Client: The target is a bacterial protein containing a prolyl 4-hydroxylase alpha subunit Fe(2+) 2OG dioxygenase domain: MLFQELTLEEPGELNTRLCERFMELSATDRIRQTHHFGGRFENTYIEEADIPDIATVLNVMKQQAGQQLGIPADTLKAGFWFNAMEAGHRTAPHHHDENDELLSAVYYIRVPENSGDLILYDDGRKIRIQPQEGKMVLFAPGVMHEVTAHLGSGLRLAVAMNVGPSGD

The starting minibinder is: DAMLRKHIDILQANIARYRALIAAGDPALAAEIAMVRRHIRTAEKMVAFYERKRDRRRNGEPPPEDENNPGRPRDPRDR

In silico complex, binder last:
């Protein structure tokens, strides 16, 4: 199976808190941004301590990884970063399989109308996945993927995640 | 480190158990066998991770800078 999907139960309040905290921190020097393509940074890093509500999403990711991969979730650690897109932005094709990654995921916090779809590549085939607020999409770290152009208006906000072995 | 050895031993025991399930070859378990192969590959990757960490410690090498954020993408254009 190339990917799996799930939707968190009643994600609205969680997503509101996550989005508000992200916007608050983006006005500060407490963030770090990388992957500058097409006139914007694709990745925004926030320390987990500064956005503690993210733990709910990371715990779901780690439980899914434990279940799908047959390893105890408490031996896993999740890394995460935000992908924020405004009108005209897109996210270039890439993959996550650089080191010790075991599973990758994306979780959707805010999805305006016409704001871009996730494309996964399977042996040259494109598979389009429509984002939905509260949805998590999980795939192997080596799966190439991109986000199509945001043709609407307003902030599209997602969390990308990788799970790997805990260093502890 | 004793903790690293314990993790490796547990994972290797699991790999051996999973390989025995595959060798038994019960056709009624064909879907389960595919999942078990995925579990073996995962456990092997974790063993390699713990072995690299053990070797770095034995050599006095510092941990990698991205160890606390596993799978952080690297991009040569990243400053």
């Amino acid at each position: 199976m190339l990917f799996q999907e799930l939707t968190l139960e009643e994600p609205g309040e969680l997503n509101t808190r996550l989005c508000e905290r992200f916007m608050e921190l983006s006005a500060t020097d407490r963030i770090r941004q990388t992957h500058h393509f097409g006139g914007r940074f694709e990745n925004t890093y926030i320390e987990e301590a500064d956005i503690p509500d993210i733990a709910t999403v990371l715990n779901v990711m780690k439980q899914q990884a434990g279940q799908q991969l047959g390893i105890p979730a408490d031996t896993l650690k999740a890394g995460f970063w935000f992908n924020a897109m405004e009108a005209g932005h897109r996210t270039a094709p890439h993959h996550h399989d650089e080191n010790d990654e075991l599973l990758s995921a994306v979780y959707y916090i805010r999805v305006p109308e016409n704001s871009g779809d996730l494309i996964l590549y399977d042996d040259g085939r494109k598979i389009r996945i429509q984002p939905q607020e509260g949805k998590m999409v999980l795939f192997a770290p080596g799966v190439m993927h991109e986000v199509t152009a945001h043709l609407g208006s307003g902030l599209r906000l997602a969390v990308a995640m990788n799970v790997g072995p805990s260093g502890d | 480190d004793a903790m690293l050895r314990k993790h490796i031993d547990i994972l290797q025991a699991n790999i051996a158990r999973y390989r025995a399930l595959i060798a038994a070859g019960d056709p009624a378990l064909a879907a389960e066998i595919a999942m078990v192969r995925r579990h073996i590959r995962t456990a092997e990757k974790m063993v390699a991770f713990y072995e690299r960490k053990r070797d770095r410690r034995r050599n006095g090498e510092p941990p990698p800078e991205d160890e606390n954020n596993p799978g952080r993408p690297r991009d040569p254009r990243d400053r």

Where does it sit?

Consultant: Its second helix lies across the target's Leu69, Ile71, Leu102 and Pro165, beside acidic Asp100. Its tail loop runs past the target's Lys77, Trp81 and Asn162. Every structure and outcome here is computed, by comparing predicted interfaces, and none is measured.

Client: What happens with the binder mutations Phe49 to Lys, Pro70 to His and Arg72 to Ala?

Consultant: Predicted binding is greatly reduced, and no reliable pose emerges. Phe49 normally covers the target's Asp100 and Pro165 through Gly167. Lysine may replace that flat surface poorly, though both tail mutations could contribute.

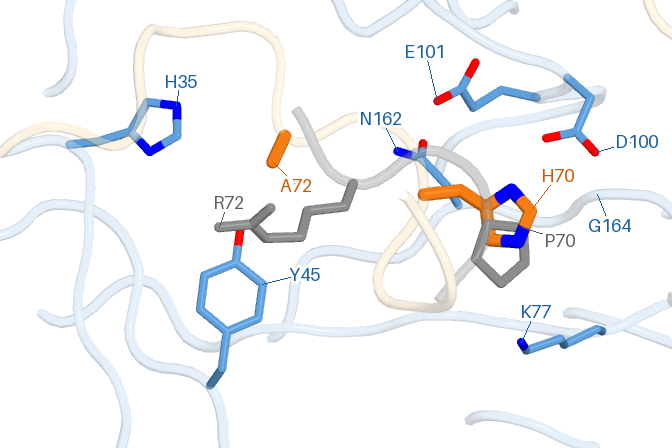
Pro70 to His and Arg72 to Ala near target Lys77 and Asn162, with old side chains gray, new ones orange and target residues blue. These views use one predicted model apiece and draw its polar contacts as dashes; the text follows the consensus of the predictions, so the two can differ.

Client: Tyr50 to Phe, Pro73 to Met and Arg77 to Leu?

Consultant: The predicted effect is negative, with placement uncertain. Of the three original residues, only Pro73 makes a firm contact, against target Trp81. Losing that ring-on-ring fit is a plausible cause.

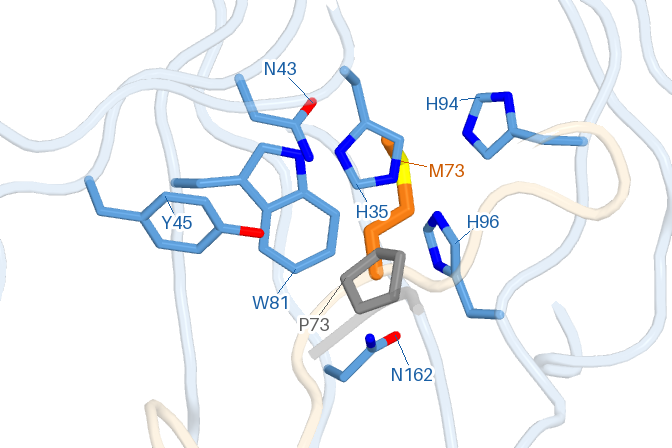
Pro73 to Met beside target Tyr45 and Trp81.

Client: Lys45 to Ser, Pro70 to Leu and Arg74 to Lys?

Consultant: This design is expected to reduce affinity and has no dependable pose. Serine cannot reproduce Lys45's salt bridge to target Asp97 and offers less surface to Leu102. Pro70's packing against target Lys77 may also suffer.

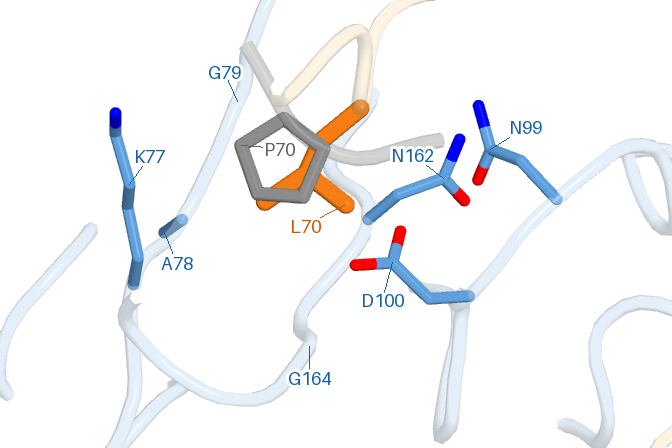
Pro70 to Leu near target Lys77, Ala78 and Gly164.

Client: Lys45 to Asp, Met46 to Asn and Asp75 to Glu?

Consultant: These are predicted to be severely damaging, leaving the pose unresolved. Aspartate would bring negative charge toward an acidic target loop, while polar asparagine probably suits the target's Ile71, Leu102 and Pro165 less than methionine does.

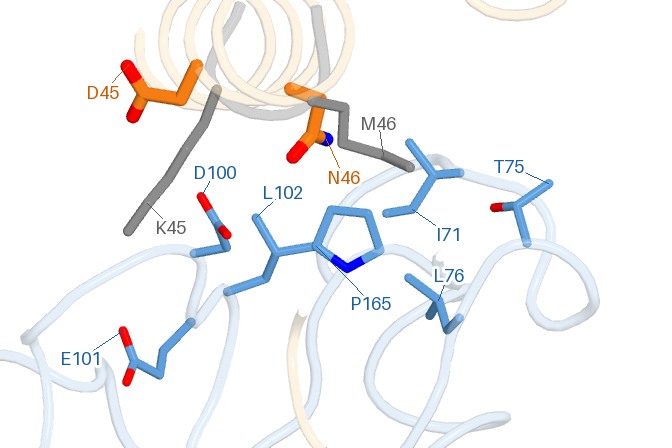
Lys45 to Asp and Met46 to Asn, overlaid on the earlier pose near target Ile71 and Leu102.

Client: Phe49 to Asn, Arg72 to Ile and Asp78 to His?

Consultant: Predicted binding is sharply reduced, without a trustworthy pose. Arg72 sits near target Arg32, but any relief from repulsion does not rescue this design. Losing Phe49's ring is again a suspect, and again Arg72 changes alongside it.

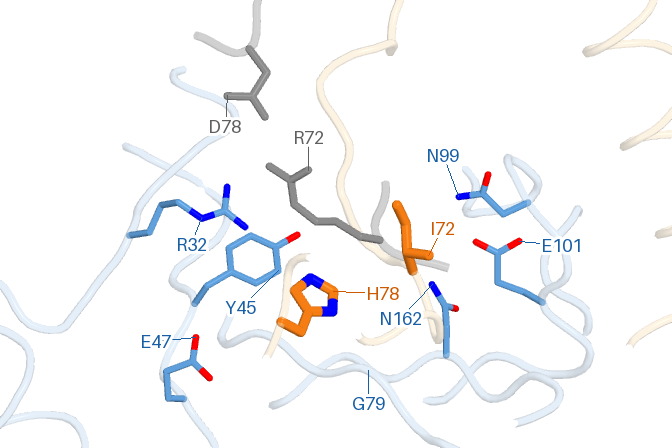
Arg72 to Ile and Asp78 to His, with target Arg32, Tyr45 and Glu47.

Client: Met46 to Phe and Gly71 to Arg?

Consultant: The pair is predicted to be damaging, and placement is unclear. A rigid ring may fit Met46's hydrophobic patch poorly, or arginine may disturb the tail where Gly71's backbone hydrogen-bonds to target Asn162.

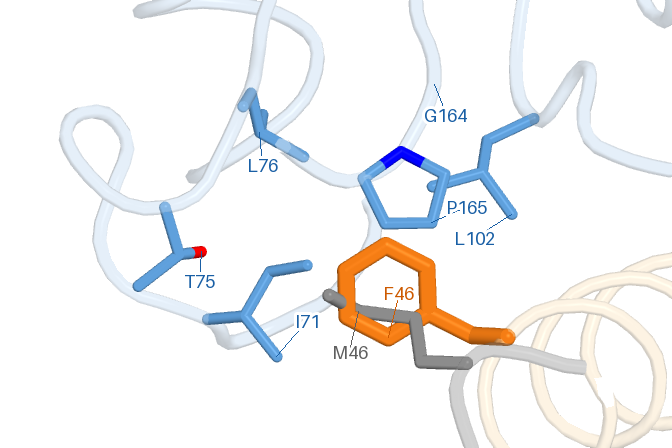
Met46 to Phe among target Ile71, Leu102 and Pro165.

Client: Met3 to Ala and Gly71 to Phe?

Consultant: Predicted binding is improved, making this the current lead. Phe71 keeps the backbone bond to target Asn162 and adds packing against Lys77, Asp100, Glu101 and Val163 through Pro165. The pose shifts, and binder Lys53 gains a salt bridge to target Asp168. Position 3 has no lasting target contact, so the ring is the likelier contributor.

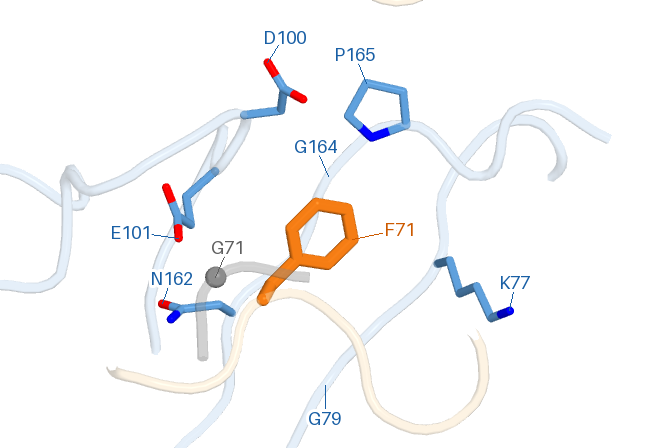
Gly71 to Phe among target Lys77, Glu101, Asn162 and Pro165.

Client: On that lead, Lys6 to Met, His39 to Tyr and Glu51 to Ile?

Consultant: The predicted effect is strongly negative, with no settled pose. Only His39 has steady contacts in the lead, with target Leu69 and Gly70, but that does not establish the cause.

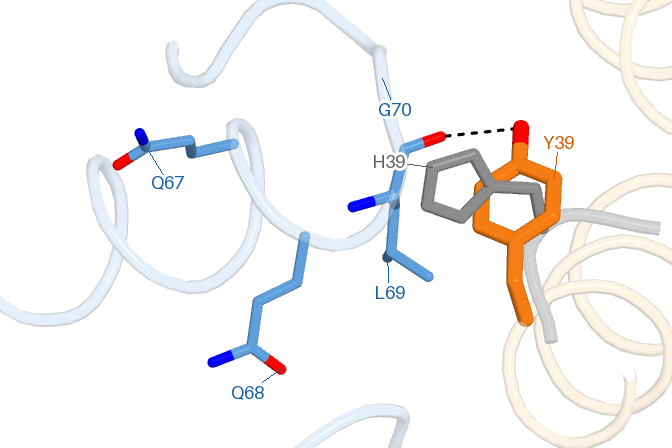
His39 to Tyr beside target Gln67 through Gly70.

Client: Thr42 to Ala and Asp75 to Thr?

Consultant: Both together are predicted to be tolerated, and the lead stays. Alanine still touches target Leu69 and Ile71 but loses Leu102. Position 75 trades packing on target Thr34 and His35 for backbone bonds to His35 and Glu98, perhaps offsetting losses.

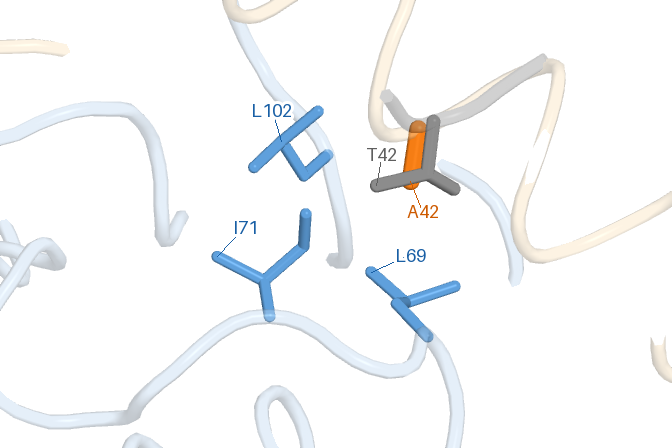
Thr42 to Ala facing target Leu69, Ile71 and Leu102.

Client: His39 to Tyr and Phe71 to Trp?

Consultant: They are expected to reduce affinity greatly, and the pose becomes unreliable. Tryptophan may be too large for Phe71's niche beside target Asn162, although the tyrosine prevents a clean attribution.

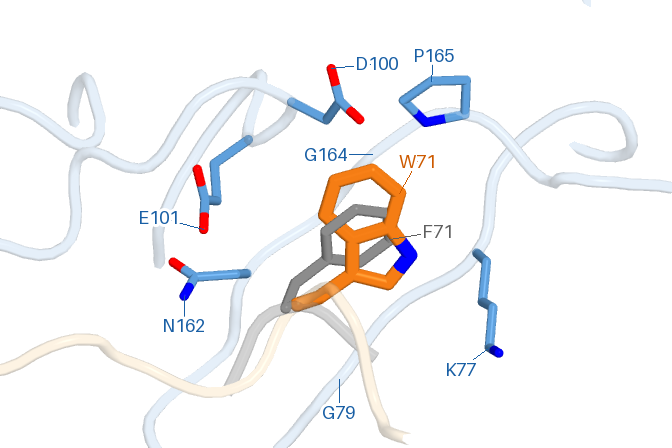
Phe71 to Trp near target Lys77, Asn162 and Pro165.

Client: His7 to Phe, Ile10 to Leu and Pro64 to Asp?

Consultant: Predicted binding is essentially unchanged, so these are not kept. Phe7 rests on target Thr75, whereas histidine only grazes Asp168; the other two make no steady contact. Binder Tyr50 gains a bond to target Gly167's backbone, while Lys53 loses its salt bridge.

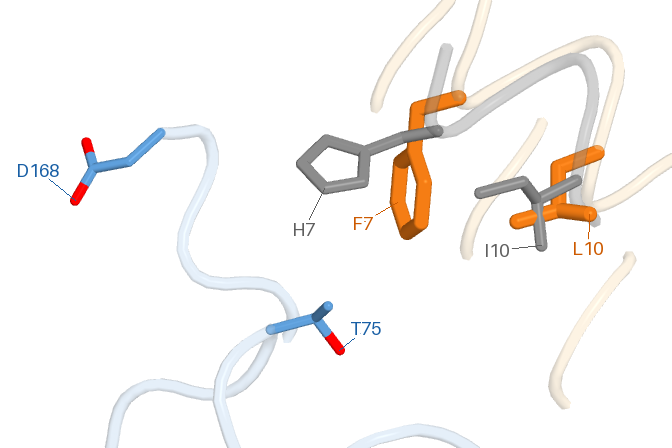
His7 to Phe and Ile10 to Leu, with target Thr75 and Asp168.

Client: Phe49 to Trp, Arg74 to Tyr and Pro76 to Val?

Consultant: The predicted effect is heavily negative, with no credible pose. Tryptophan may crowd the surface around target Pro165. The tail also risks Arg74's backbone bonds to target His35 and Glu98, and Pro76's packing on His35 and Phe37.

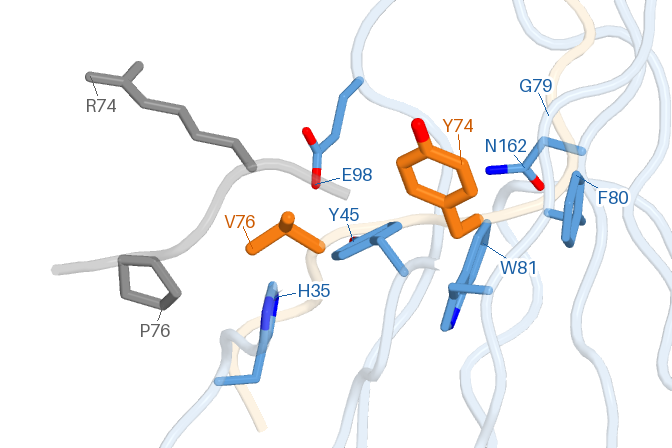
Arg74 to Tyr and Pro76 to Val, overlaid on the earlier pose near target His35 and Glu98.

Client: Lys6 to Met, Gln12 to Met and Glu44 to Ile?

Consultant: Predicted binding is greatly improved, and this becomes the current lead. Unlike lysine, Met6 packs against target Thr75. The pose shifts, with binder Tyr50 bonding to target Gly167's backbone. Met12 and Ile44 have no steady target contacts, and Met6 also appears in an earlier unfavorable design, so contacts only partly explain the gain.

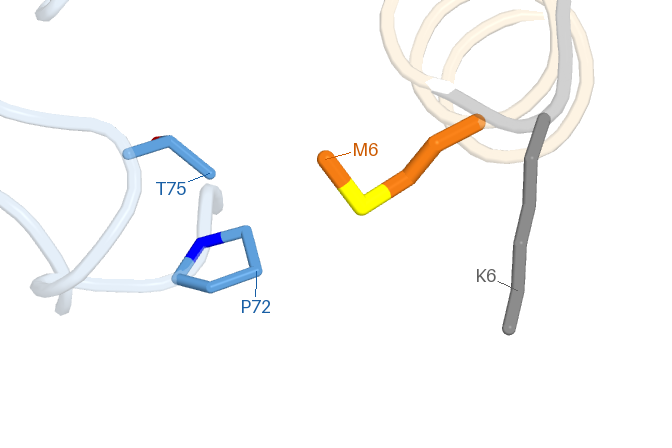
Lys6 to Met near target Pro72 and Thr75, with the old binder overlaid on the new pose.

Client: Thr42 to Arg, Arg74 to Glu and Arg79 to Met?

Consultant: These are predicted to be highly damaging, with placement unresolved. Long, charged arginine seems ill suited to Thr42's spot against target Leu69 and Ile71. Glutamate at 74 might also be repelled by target Glu98.

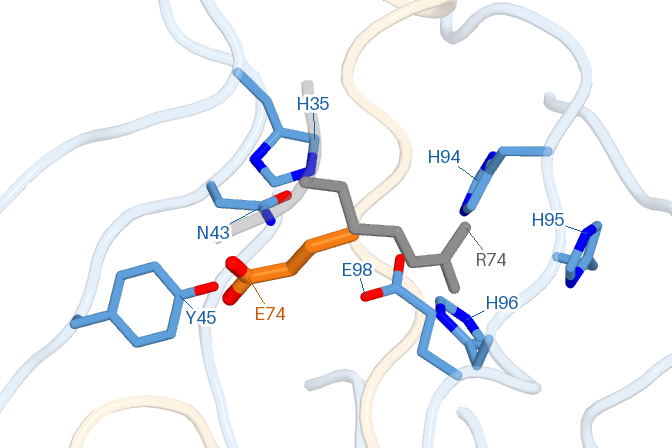
Arg74 to Glu, overlaid on the earlier pose near target His35 and Glu98.

Client: His7 to Lys, His39 to Arg and Phe71 to Gly?

Consultant: Predicted binding is reduced. In a shifted pose, Arg39 adds a bond to target Gln67's backbone, but Lys7 leaves Thr75. Gly71 bonds to target Asn162 yet lacks the ring, which in this lead rests on Tyr45. The lost packing probably outweighs the new bonds.

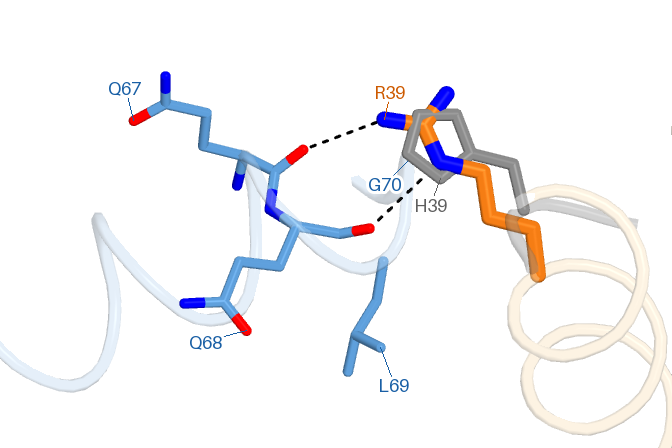
His39 to Arg beside target Gln67 and Gln68.

Client: His7 to Phe, His39 to Tyr and Pro70 to Arg?

Consultant: This combination is expected to enhance affinity and becomes the current lead. The pose shifts, and Phe7 reaches target Ile71 as well as Thr75. Tyr39 bonds to target Gln67's backbone instead of Gln68's, while covering Gln68 through Gly70. Arg70 packs on target Lys77 and bonds to the backbone of Pro165 and Ser166, beyond proline's glancing contacts. Tyr39's earlier appearances in unfavorable designs suggest that context matters.

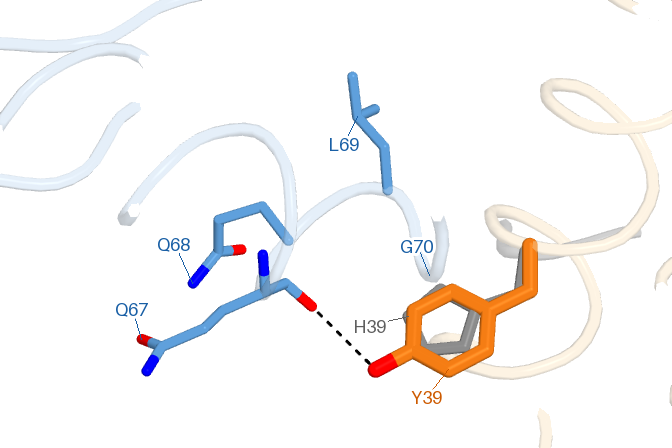
His39 to Tyr alongside target Gln67 through Gly70.

Client: Asp75 to Lys and Arg79 to Ile?

Consultant: The predicted effect is neutral, so the lead stands. Position 75 loses target Thr34, while Ile79 finds a hydrophobic partner in target Phe37, possibly an even trade.

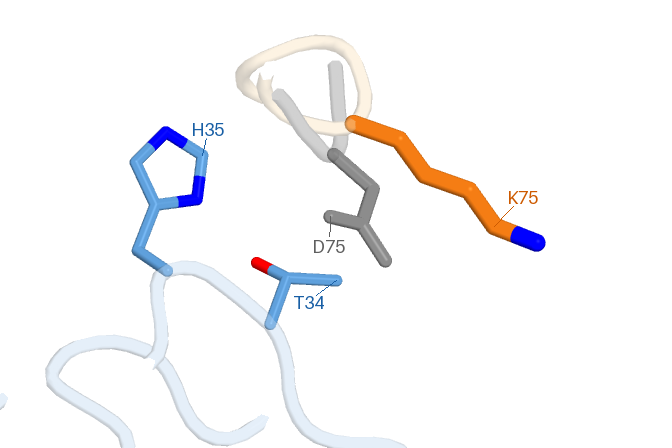
Asp75 to Lys near target Thr34 and His35.

Client: Phe7 to Ala, Thr42 to Ala and Phe71 to Gly?

Consultant: The predicted effect is negative. The pose shifts, Ala7 loses target Ile71 and Thr75, and Gly71 merely brushes Asn162 and its neighbors. Ala42 keeps its contacts, which points toward the missing rings.

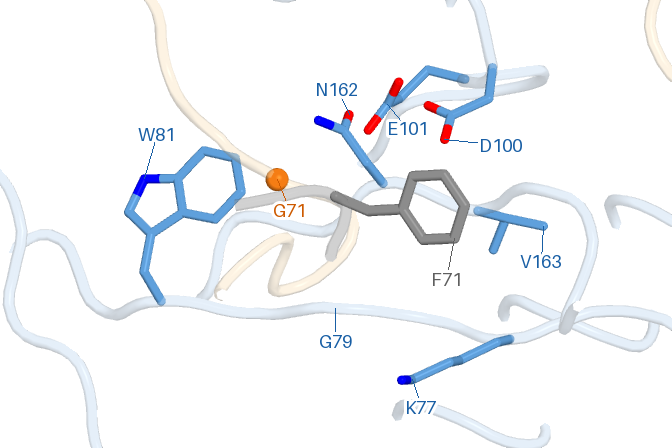
Phe71 to Gly near target Lys77, Glu101 and Asn162.

Client: Which design comes out best overall?

Consultant: The current lead, carrying Ala3, Met6, Phe7, Met12, Tyr39, Ile44, Arg70 and Phe71. Its modelled interface is confident, and its predicted binding is far better than the starting design's: DAALRMFIDILMANIARYRALIAAGDPALAAEIAMVRRYIRTAIKMVAFYERKRDRRRNGEPPPEDENNRFRPRDPRDR

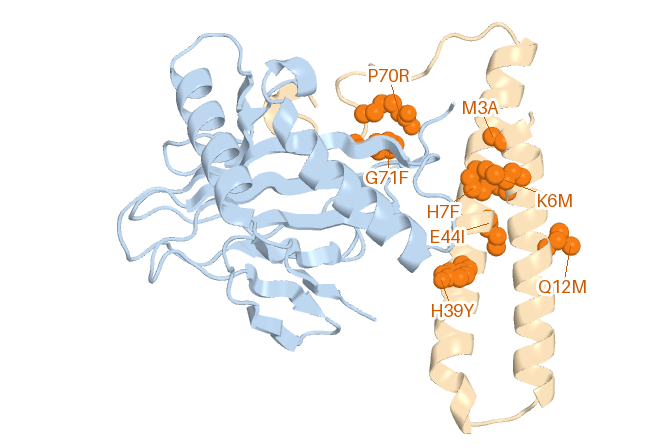
The final complex, with the target pale blue, the binder pale orange and side chains that differ from the start as orange spheres.

Client: What does this target want from a binder?

Consultant: The predictions favor hydrophobic coverage edged with hydrogen bonds, though grouped mutations leave individual credit uncertain. On the first helix, Met6 and Phe7 cover the target's Ile71, Pro72 and Thr75. On the second, they favor Tyr39 by target Gln67, a small residue at 42 against Leu69, flexible Met46 against Ile71 and Phe49 over Pro165. Binder Lys45 rests on target Leu102, Arg52 pairs with Asp100, and Tyr50 and Lys53 bond to Gly167's backbone.

In the tail, they favor Arg70 bonding near target Pro165, Phe71 beside Asn162, Arg72 pairing with Glu47, and Pro73 against Tyr45 and Trp81. They point away from arginine at 42, serine or aspartate at 45, asparagine or phenylalanine at 46, polar residues or tryptophan at 49, and glycine, arginine or tryptophan at 71.